# An antibody Fv against Cytophagales TsaE, mutation by mutation

The target was TsaE from Cytophagales, the ATPase subunit of the tRNA threonylcarbamoyltransferase complex.

Target sequence: MEQLQIAGYSLSEIAQVAQKICNFAGEMRIWRFEGEMGAGKTTLIQAVVRALGSSDRVQSPTFGLVNQYQDPHTGEPMYHFDFYRLADEAEAYALGCEEYFDSGAYCFVEWAERIPTLLPAQHLHLRLEILDPEHRTIVVQKYE

Starting Fv: VH: DVQLQESGPGLVKPSQSLSLTCSVTGYSSSSIYIINWIRQFPGNKLEWMGYIDYDGYTEYNPSLKNRVSITRDTSKNQFFLKLNSVTAEDTARYYCTRMDEWSEYWGQGTLVTVSA VL: DIVMTQSQKFMSTSVGDRVSITCKASQNVVAQLAWYQQKPGQSPKLLIYSVLLRHTGVPDRFTGSGSGTDFTLTINNMKSEDLADYFCQQLNKVPWTFGAGTKLELK

Structure prediction before any mutation:
């Protein structure tokens, strides 16, 4: 199983990191972001959305479980899920989250361990670790 | 804990501009946030007017786009609403709100009456 | 604009009842749906966001459900302090529109 590792990146490098991940990801649309609270998962997701949409700006995040972004050129949706506060996987099913995972749109998922049966077996796994306050390490693997 | 307080003139004459200040106090661990301006008309109808985010980006209700502006002074943690060319239909209670990833905070609102 | 419809302007209920307040969006709002409670003389208070997540401090007798365009706020074991106006709001696409509200009152 091939992997991409980027060690010691800073916020100033995040656009380059996002682009490297997009190139590595190929056509994989379901991306699982793993890391402790404060590891920079949401910040990286925004950088990835910017990279995929070829845009300097993305819609500001709202609060809650799901955020939707749109590619400014194609109008196609991209979804960001954060299941941190999900009490029960059945709630994700009730919300229809399986439909989004099956839609062909990009789905960026934080706290996927809260949905162990709903998450597709084929996905990109991004594991973020805090190296120090200003630097992060990421390991990216394709689960096929 | 975050607290928001709206302030400004309670009476504005038609065709003038209304200007309001949202003063934000207290602590939030989130550096990603949105400040909204929302108004509530007589009869309780709620209308979202626009937001300014942590990065200074704004979005406005298209029905108000040419009359509304939202600005900020981050050094004072204050946010400003300006609505130009007001009419009696702009009489409402004006709220500012703050959205974090998992929380939303509302001010108490300030009543603005537009009358000759 | 996404139109949020609360077809029930008033609902009569009794203490102890199970009450369901509905909200329909004119298009899919991708789980970006919030519910607010407003008591007389107070600002709106967030109850539920993301369709089903309770905001901090909200009693578990308040539950949200639905998906796509059809949403429900349910109050189990209604209490006298729950008499208020209830509003839904979508946060999917600007302008972030509200429903017209549902007033919950005693029979």
């Amino acid at each position: 199983m091939e992997q991409l590792q980027i060690a010691g990146y800073s916020l100033s490098e995040i656009a380059q990191v996002a682009q490297k991940i997009c190139n590595f990801a190929g056509e994989m649309r379901i991306w699982r972001f793993e890391g402790e609270m404060g590891a920079g998962k949401t910040t990286l997701i925004q950088a990835v959305v910017r990279a995929l949409g070829s845009s300097d700006r993305v819609q500001s995040p709202t609060f809650g479980l799901v955020n939707q972004y749109q590619d400014p050129h194609t109008g196609e949706p991209m979804y960001h899920f954060d299941f941190y506060r999900l009490a029960d996987e059945a709630e994700a099913y009730a919300l229809g989250c399986e439909e989004y995972f099956d839609s062909g749109a990009y789905c960026f998922v934080e706290w996927a361990e809260r949905i162990p049966t709903l998450l597709p077996a084929q996905h990109l796994h991004l594991r973020l670790e805090i190296l120090d306050p200003e630097h992060r390490t990421i390991v990216v693997q394709k689960y096929e | 804990d975050v607290q928001l307080q709206e302030s400004g003139p309670g009476l504005v004459k038609p065709s003038q501009s209304l200007s309001l200040t949202c003063s934000v106090t207290g602590y939030s661990s989130s550096s990603i946030y949105i400040i909204n301006w929302i108004r509530q008309f007589p009869g309780n109808k709620l209308e979202w007017m626009g937001y300014i985010d942590y990065d200074g980006y704004t979005e406005y209700n298209p029905s108000l786009k040419n009359r509304v502006s939202i600005t900020r002074d981050t050094s004072k943690n204050q946010f400003f609403l300006k609505l130009n060319s007001v009419t009696a239909e702009d009489t409402a209670r004006y709220y500012c709100t703050r959205m974090d990833e998992w929380s939303e905070y509302w001010g108490q609102g300030t009543l603005v009456t537009v009358s000759a | 604009d996404i139109v949020m419809t609360q077809s029930q302007k008033f609902m009569s209920t009794s203490v102890g009842d199970r009450v369901s307040i509905t909200c329909k969006a004119s298009q899919n709002v991708v789980a970006q749906l919030a519910w607010y409670q407003q008591k007389p003389g107070q600002s709106p208070k967030l109850l539920i966001y993301s369709v089903l997540l309770r905001h901090t401090g909200v009693p578990d007798r308040f539950t949200g459900s639905g998906s796509g365009t059809d949403f429900t706020l349910t109050i189990n074991n209604m209490k006298s302090e729950d008499l208020a106006d209830y509003f839904c709001q979508q946060l999917n696409k600007v302008p972030w529109t509200f429903g017209a509200g549902t007033k919950l009152e005693l029979k």

The site centred on the target's Arg57–Gln68 stretch, with Tyr79, Asp82, Arg85 and the helical Glu91, Leu95 and Tyr100 also involved. Antibody residues carry H: or L: for heavy or light chain, numbered sequentially along each; unprefixed residues are the target's.

All structures and outcomes were computed, so experiments might disagree. Each variant was made from, and compared with, the current lead, initially the starting Fv.

## H:D100L and L:S50G

With H:D100L and L:S50G, the modelled interface deteriorated sharply, leaving no reliable binding geometry. H:Asp100 in CDR-H3 had only grazed Phe63, whereas L:Ser50 in CDR-L2 had hydrogen-bonded to the Leu65 backbone. Glycine has no hydroxyl to offer, a plausible cost.

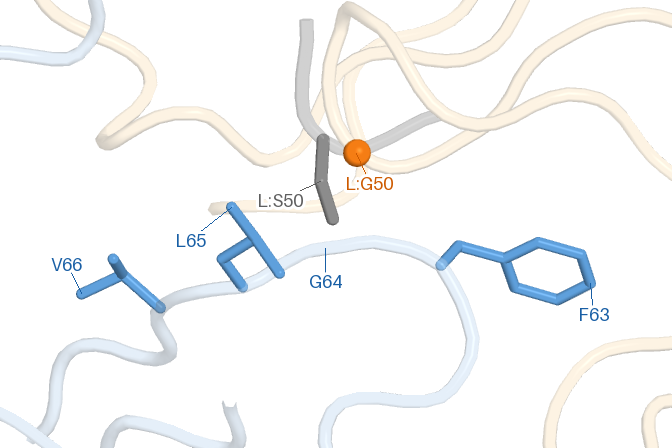
L:S50G near Phe63, Leu65 and Val66, with the old side chain gray, the new orange and target residues blue. The close-ups each come from a single predicted structure, whose polar contacts are dashed; the text follows the consensus of the predictions, so the two can differ.

## H:Y57R and L:R54Y

H:Y57R with L:R54Y outperformed the start in silico and became the current lead. In CDR-H2, the tyrosine's packing against target Arg57 gave way to an arginine near the like-charged Arg50. L:Tyr54 made no lasting contact, and packing against Ser60 and Thr62 was lost. These contacts did not explain the gain.

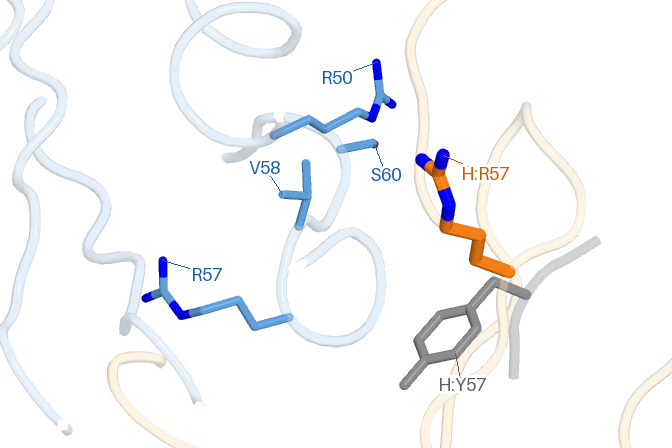
H:Y57R with target Arg50, Arg57 and Ser60.

## H:I32V and H:D100E

For H:I32V plus H:D100E, predicted affinity was lower. In CDR-H1, isoleucine had brushed Thr43 and valine now lay against Phe63, which H:Glu100 only skimmed. Contacts with Ser60 and Thr62 returned, so the setback had no evident structural cause.

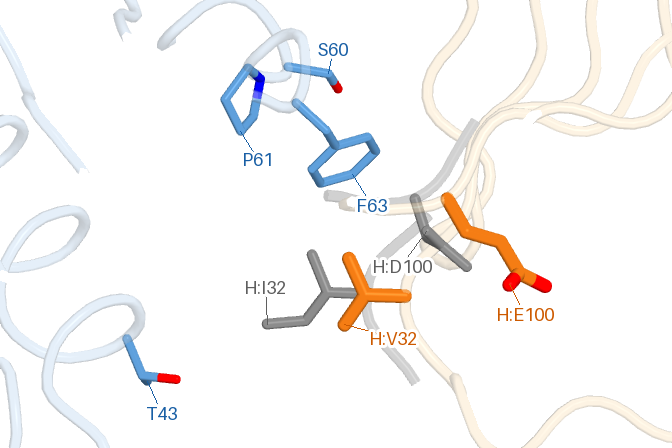
H:I32V and H:D100E beside Thr43, Pro61 and Phe63.

## H:R57Y and H:E104I

Combining H:R57Y and H:E104I was predicted to impair binding severely, and the complex could not be modelled with confidence. The first mutation restored the original tyrosine; the second put a β-branched side chain where H:Glu104 of CDR-H3 had rested against Phe63, possibly an awkward fit.

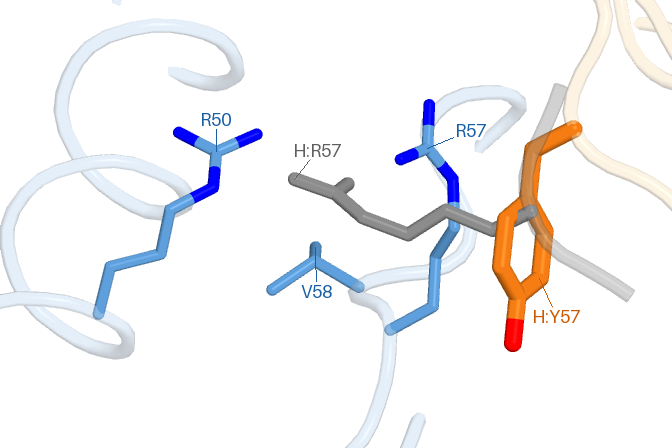
H:R57Y near target Arg50, Arg57 and Val58.

## H:E101G and L:L91F

H:E101G with L:L91F made the modelled interaction much weaker. H:Gly101 kept the backbone hydrogen bond to Gly64 and removed a negative charge near Asp82 and Glu110, while CDR-L3 position 91 still met Phe63. The contacts gave no explanation, though glycine may have loosened CDR-H3.

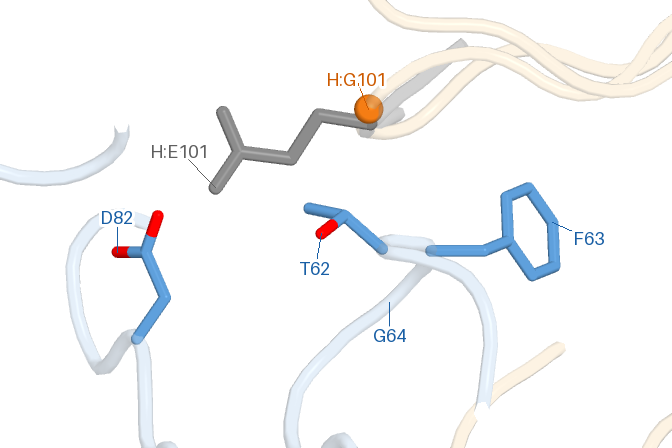
H:E101G alongside Phe63, Gly64 and Asp82.

## L:V51T and L:L52M

The L:V51T and L:L52M variant underperformed badly in silico, with no dependable placement. Both original CDR-L2 residues had covered Leu95, and L:Leu52 also met Glu91. A polar threonine and a flexible methionine may have suited that helix surface less well.

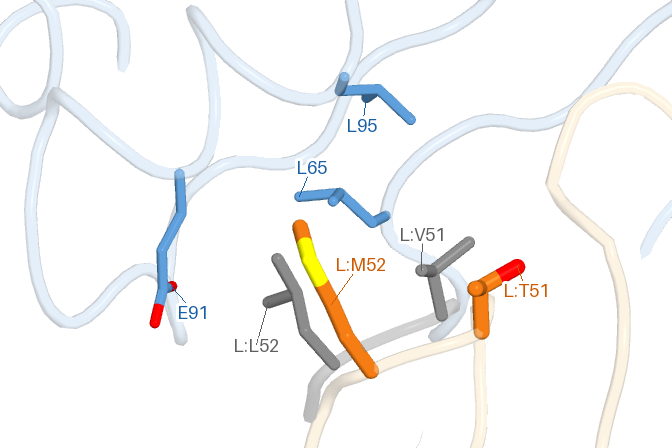
L:V51T and L:L52M with Leu65, Glu91 and Leu95.

## H:D53E, H:Y54D and L:L52T

After H:D53E, H:Y54D and L:L52T, predicted affinity was far lower and the docking uncertain. H:Asp53 had lacked a steady partner, but H:Tyr54 had hydrogen-bonded to Gln46 and L:Leu52 had lain against Glu91 and Leu95. Shortening either could have mattered.

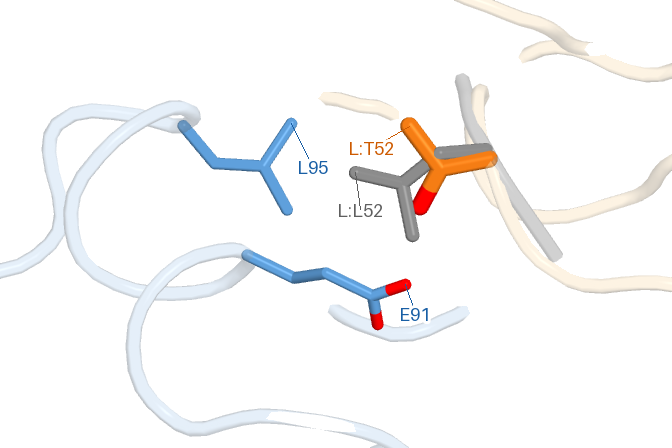
L:L52T beside Glu91 and Leu95.

## L:Y49R and L:N92V

L:Y49R and L:N92V together caused a steep deterioration in the modelled interface, and no credible arrangement emerged. Framework L:Tyr49 had contacted Phe63 and Gly64 and hydrogen-bonded to Arg85, which an arginine might repel. Valine could not reproduce L:Asn92's hydrogen bond to Gln68.

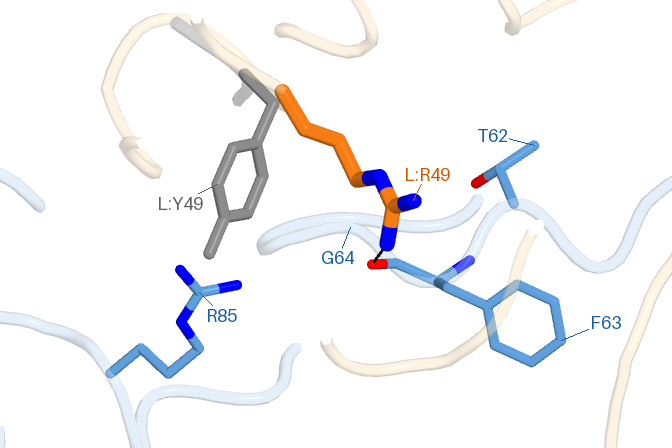
L:Y49R near Phe63, Gly64 and Arg85.

## H:I32E, L:Y49L and L:Y54R

H:I32E, L:Y49L and the reversion L:Y54R were predicted to improve binding, giving a new lead. H:Glu32 settled against Pro61, as did H:Tyr54. L:Leu49 kept the Phe63 contact but gave up Gly64 and Arg85, and L:Arg54 had no steady partner. Better coverage of Pro61 may have outweighed these losses and that of the H:Asp55–Arg50 salt bridge.

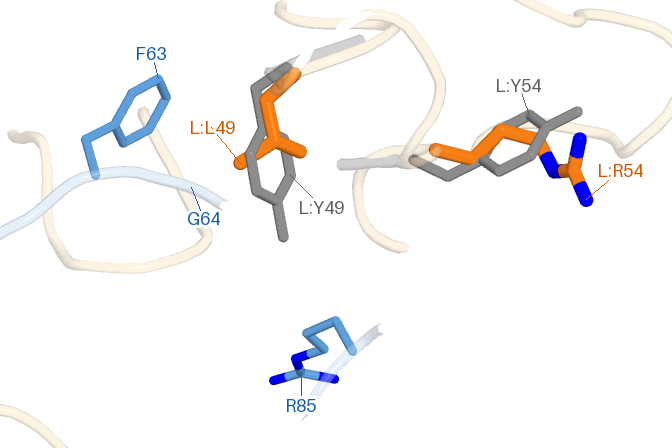
L:Y49L and L:Y54R with Phe63, Gly64 and Arg85.

## H:D100N, L:S50T and L:L52N

With H:D100N, L:S50T and L:L52N, the modelled interaction became far weaker and its geometry unreliable. H:Asp100 had only skirted Pro61–Phe63. Threonine's extra methyl may have crowded the hydrogen bond to Leu65, and asparagine was a polar substitute for leucine against Leu95.

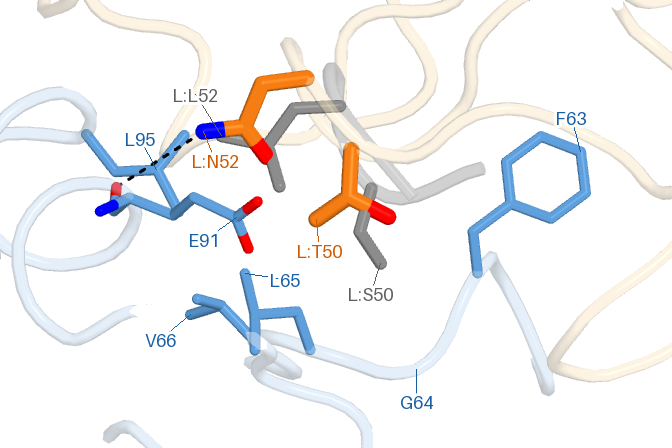
L:S50T and L:L52N near Leu65, Glu91 and Leu95.

## H:R57Y and H:E104L

Pairing H:R57Y with H:E104L improved the modelled interface, and this variant became the current lead. H:Arg57 had merely brushed Asp56; the tyrosine lay against target Arg57, which gained a salt bridge to H:Asp53. H:Leu104 reached Phe63, where glutamate no longer made steady contact. Leucine may have fitted better than the earlier isoleucine, but the background also differed.

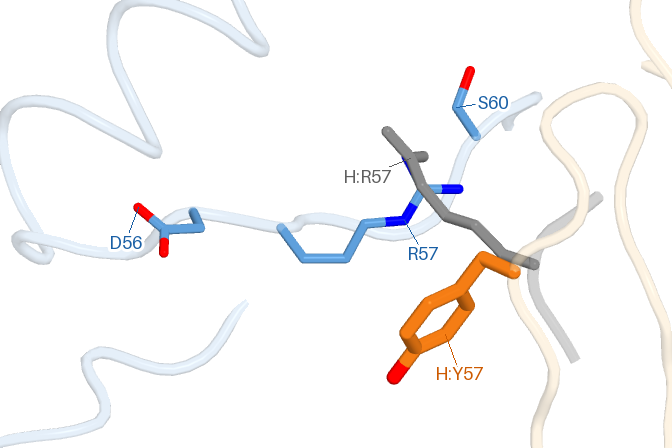
H:R57Y with target Asp56, Arg57 and Ser60.

## H:E101D, L:N28V and L:L53I

H:E101D, L:N28V and L:L53I gave a much lower predicted affinity. H:Asp101 added hydrogen bonds to Thr62 and Phe63, but CDR-L1 position 28 lost its bond to Tyr100, and L:Ile53 kept Leu65 without reaching Arg85. The H:Glu32–Pro61 and H:Tyr54–Ser60 interactions also suffered, so the new bonds apparently did not compensate.

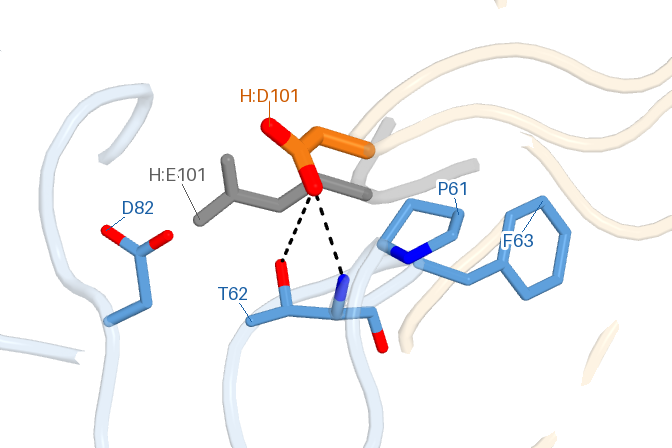
H:E101D beside Pro61, Thr62, Phe63 and Asp82.

## L:Q32M and L:L53F

L:Q32M plus L:L53F strongly underperformed the current lead in silico. Methionine touched Val66 and Asn67 but lacked glutamine's hydrogen bond to the Val66 backbone. L:Phe53 added Leu86 to Leu65 and Arg85, yet heavy-chain contacts along Gln59–Pro61 were lost, perhaps because the bulkier ring disturbed the fit.

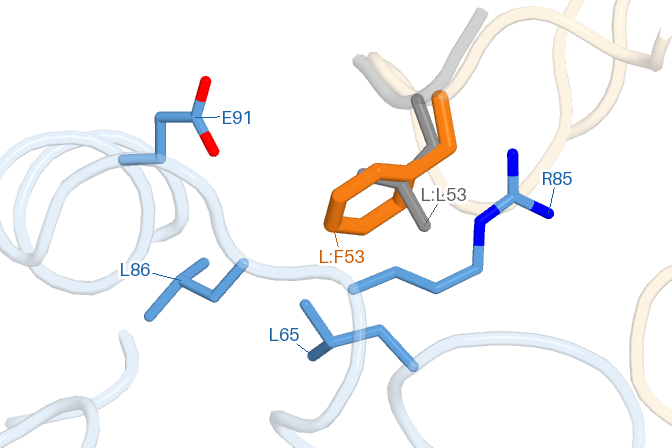
L:L53F near Leu65, Arg85 and Leu86.

## L:L49D and L:L52R

Introducing L:L49D and L:L52R weakened the modelled interaction greatly. L:Asp49 kept Phe63 and formed a salt bridge with Arg85, while L:Arg52 kept Leu95 but lost Glu91 despite their opposite charges. The antibody shifted and shed contacts with Ser60 and Pro61, probably costing more than the salt bridge supplied.

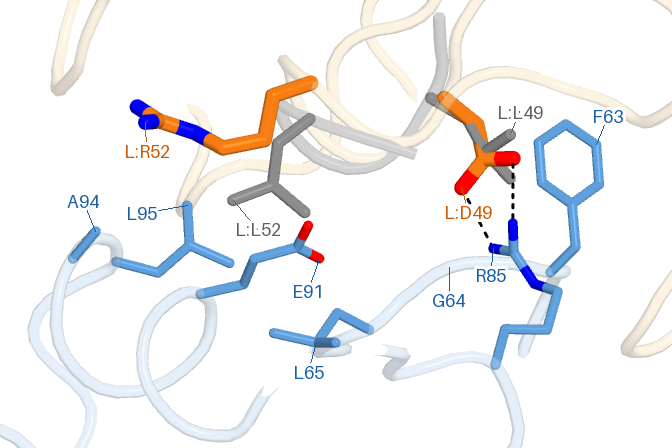
L:L49D and L:L52R with Phe63, Arg85, Glu91 and Leu95.

## H:L104P, L:S50T and L:L53P

H:L104P, L:S50T and L:L53P were predicted to impair binding heavily, with no trustworthy model of the complex. The prolines replaced leucines facing Phe63, Leu65 and Arg85 and may have distorted both loops. Threonine again displaced the serine bonded to Leu65.

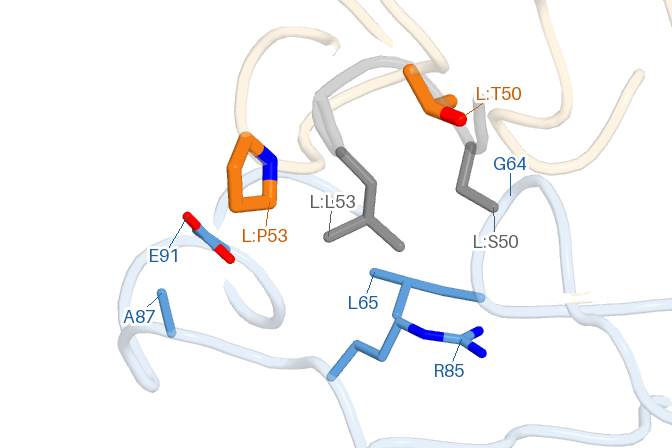
L:S50T and L:L53P near Leu65 and Arg85.

## H:D53Y, H:D100Y and L:L49F

Under H:D53Y, H:D100Y and L:L49F, the modelled interface deteriorated markedly. H:Tyr53 traded the Arg57 salt bridge for packing against Gln59 and Pro61, H:Tyr100 found no steady partner, and L:Phe49 added Gly64 to Phe63. H:Tyr54 lost Ser60, suggesting that the added rings displaced useful polar contacts.

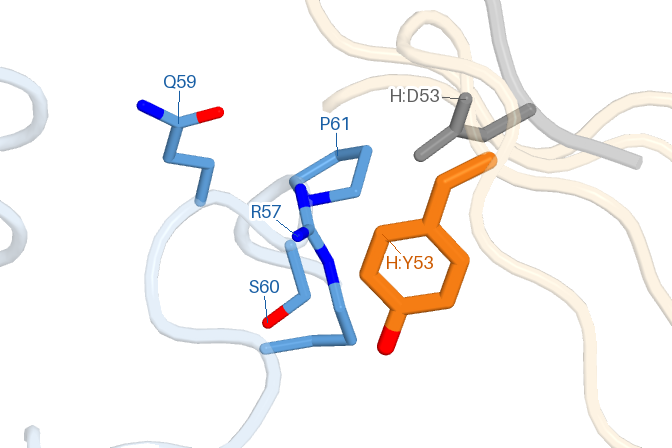
H:D53Y beside Arg57, Gln59, Ser60 and Pro61.

## H:D53R, H:D55G and H:Y57D

For the CDR-H2 mutations H:D53R, H:D55G and H:Y57D, predicted affinity was lower. All the original residues had engaged target Arg57, by salt bridge, light touch and packing respectively. Their replacements at most grazed Gln59–Pro61, and the H:Tyr54–Ser60 bond disappeared, which likely explained the decline.

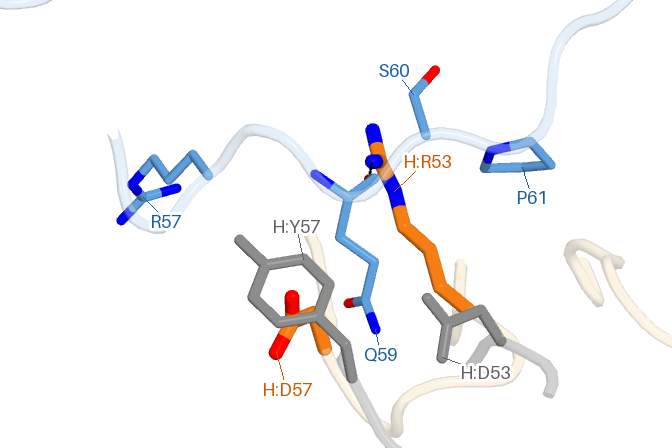
H:D53R and H:Y57D with target Arg57, Gln59 and Pro61.

## The final design

The best design was the lead produced by H:R57Y and H:E104L. It far outperformed the start in silico, with a confidently modelled interface. After the reversions, its net mutations were H:I32E, H:E104L and L:Y49L.

Final Fv: VH: DVQLQESGPGLVKPSQSLSLTCSVTGYSSSSEYIINWIRQFPGNKLEWMGYIDYDGYTEYNPSLKNRVSITRDTSKNQFFLKLNSVTAEDTARYYCTRMDEWSLYWGQGTLVTVSA VL: DIVMTQSQKFMSTSVGDRVSITCKASQNVVAQLAWYQQKPGQSPKLLILSVLLRHTGVPDRFTGSGSGTDFTLTINNMKSEDLADYFCQQLNKVPWTFGAGTKLELK

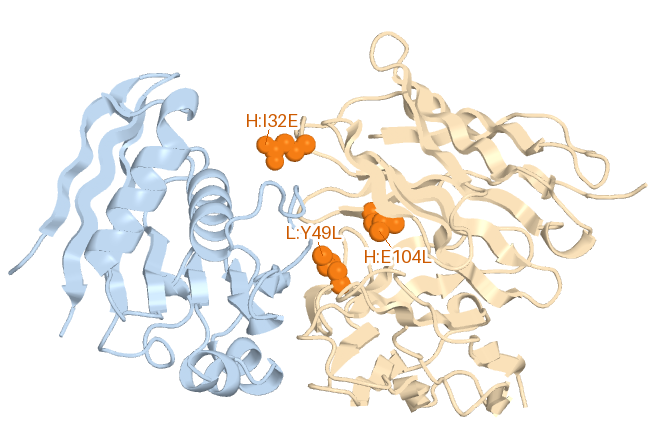
The final complex, target pale blue and binder pale orange, with side chains differing from the start as orange spheres.

## What this target wants

No mutation was tested alone, so preferences at individual positions are inferences. The predictions favored aliphatic side chains around Phe63: H:Met99, H:Leu104, L:Leu49 and L:Leu91. They also favored compact hydrophobic residues at L:51–53 against Leu95 and Leu65, with H:Trp102 spanning Gly64, Leu65, Asp82 and Arg85.

Polar anchors completed the preferred interface. H:Glu101, L:Ser50 and L:Gln32 bonded to the backbone of Gly64, Leu65 and Val66, while L:Asn28 and L:Asn92 held Tyr100 and Gln68. At the heavy-chain end, the models favored an acid and an aromatic, H:Asp53 and H:Tyr57, against Arg57, plus H:Tyr54 and H:Glu32 over Ser60 and Pro61.

The predictions argued against replacing L:Ser50, L:Leu52 or even the lightly engaged H:Asp100, and against glycine, proline or extra bulk in the contacting loops. New salt bridges and hydrogen bonds did not pay in the models when they came with a loosened hold on Ser60 and Pro61.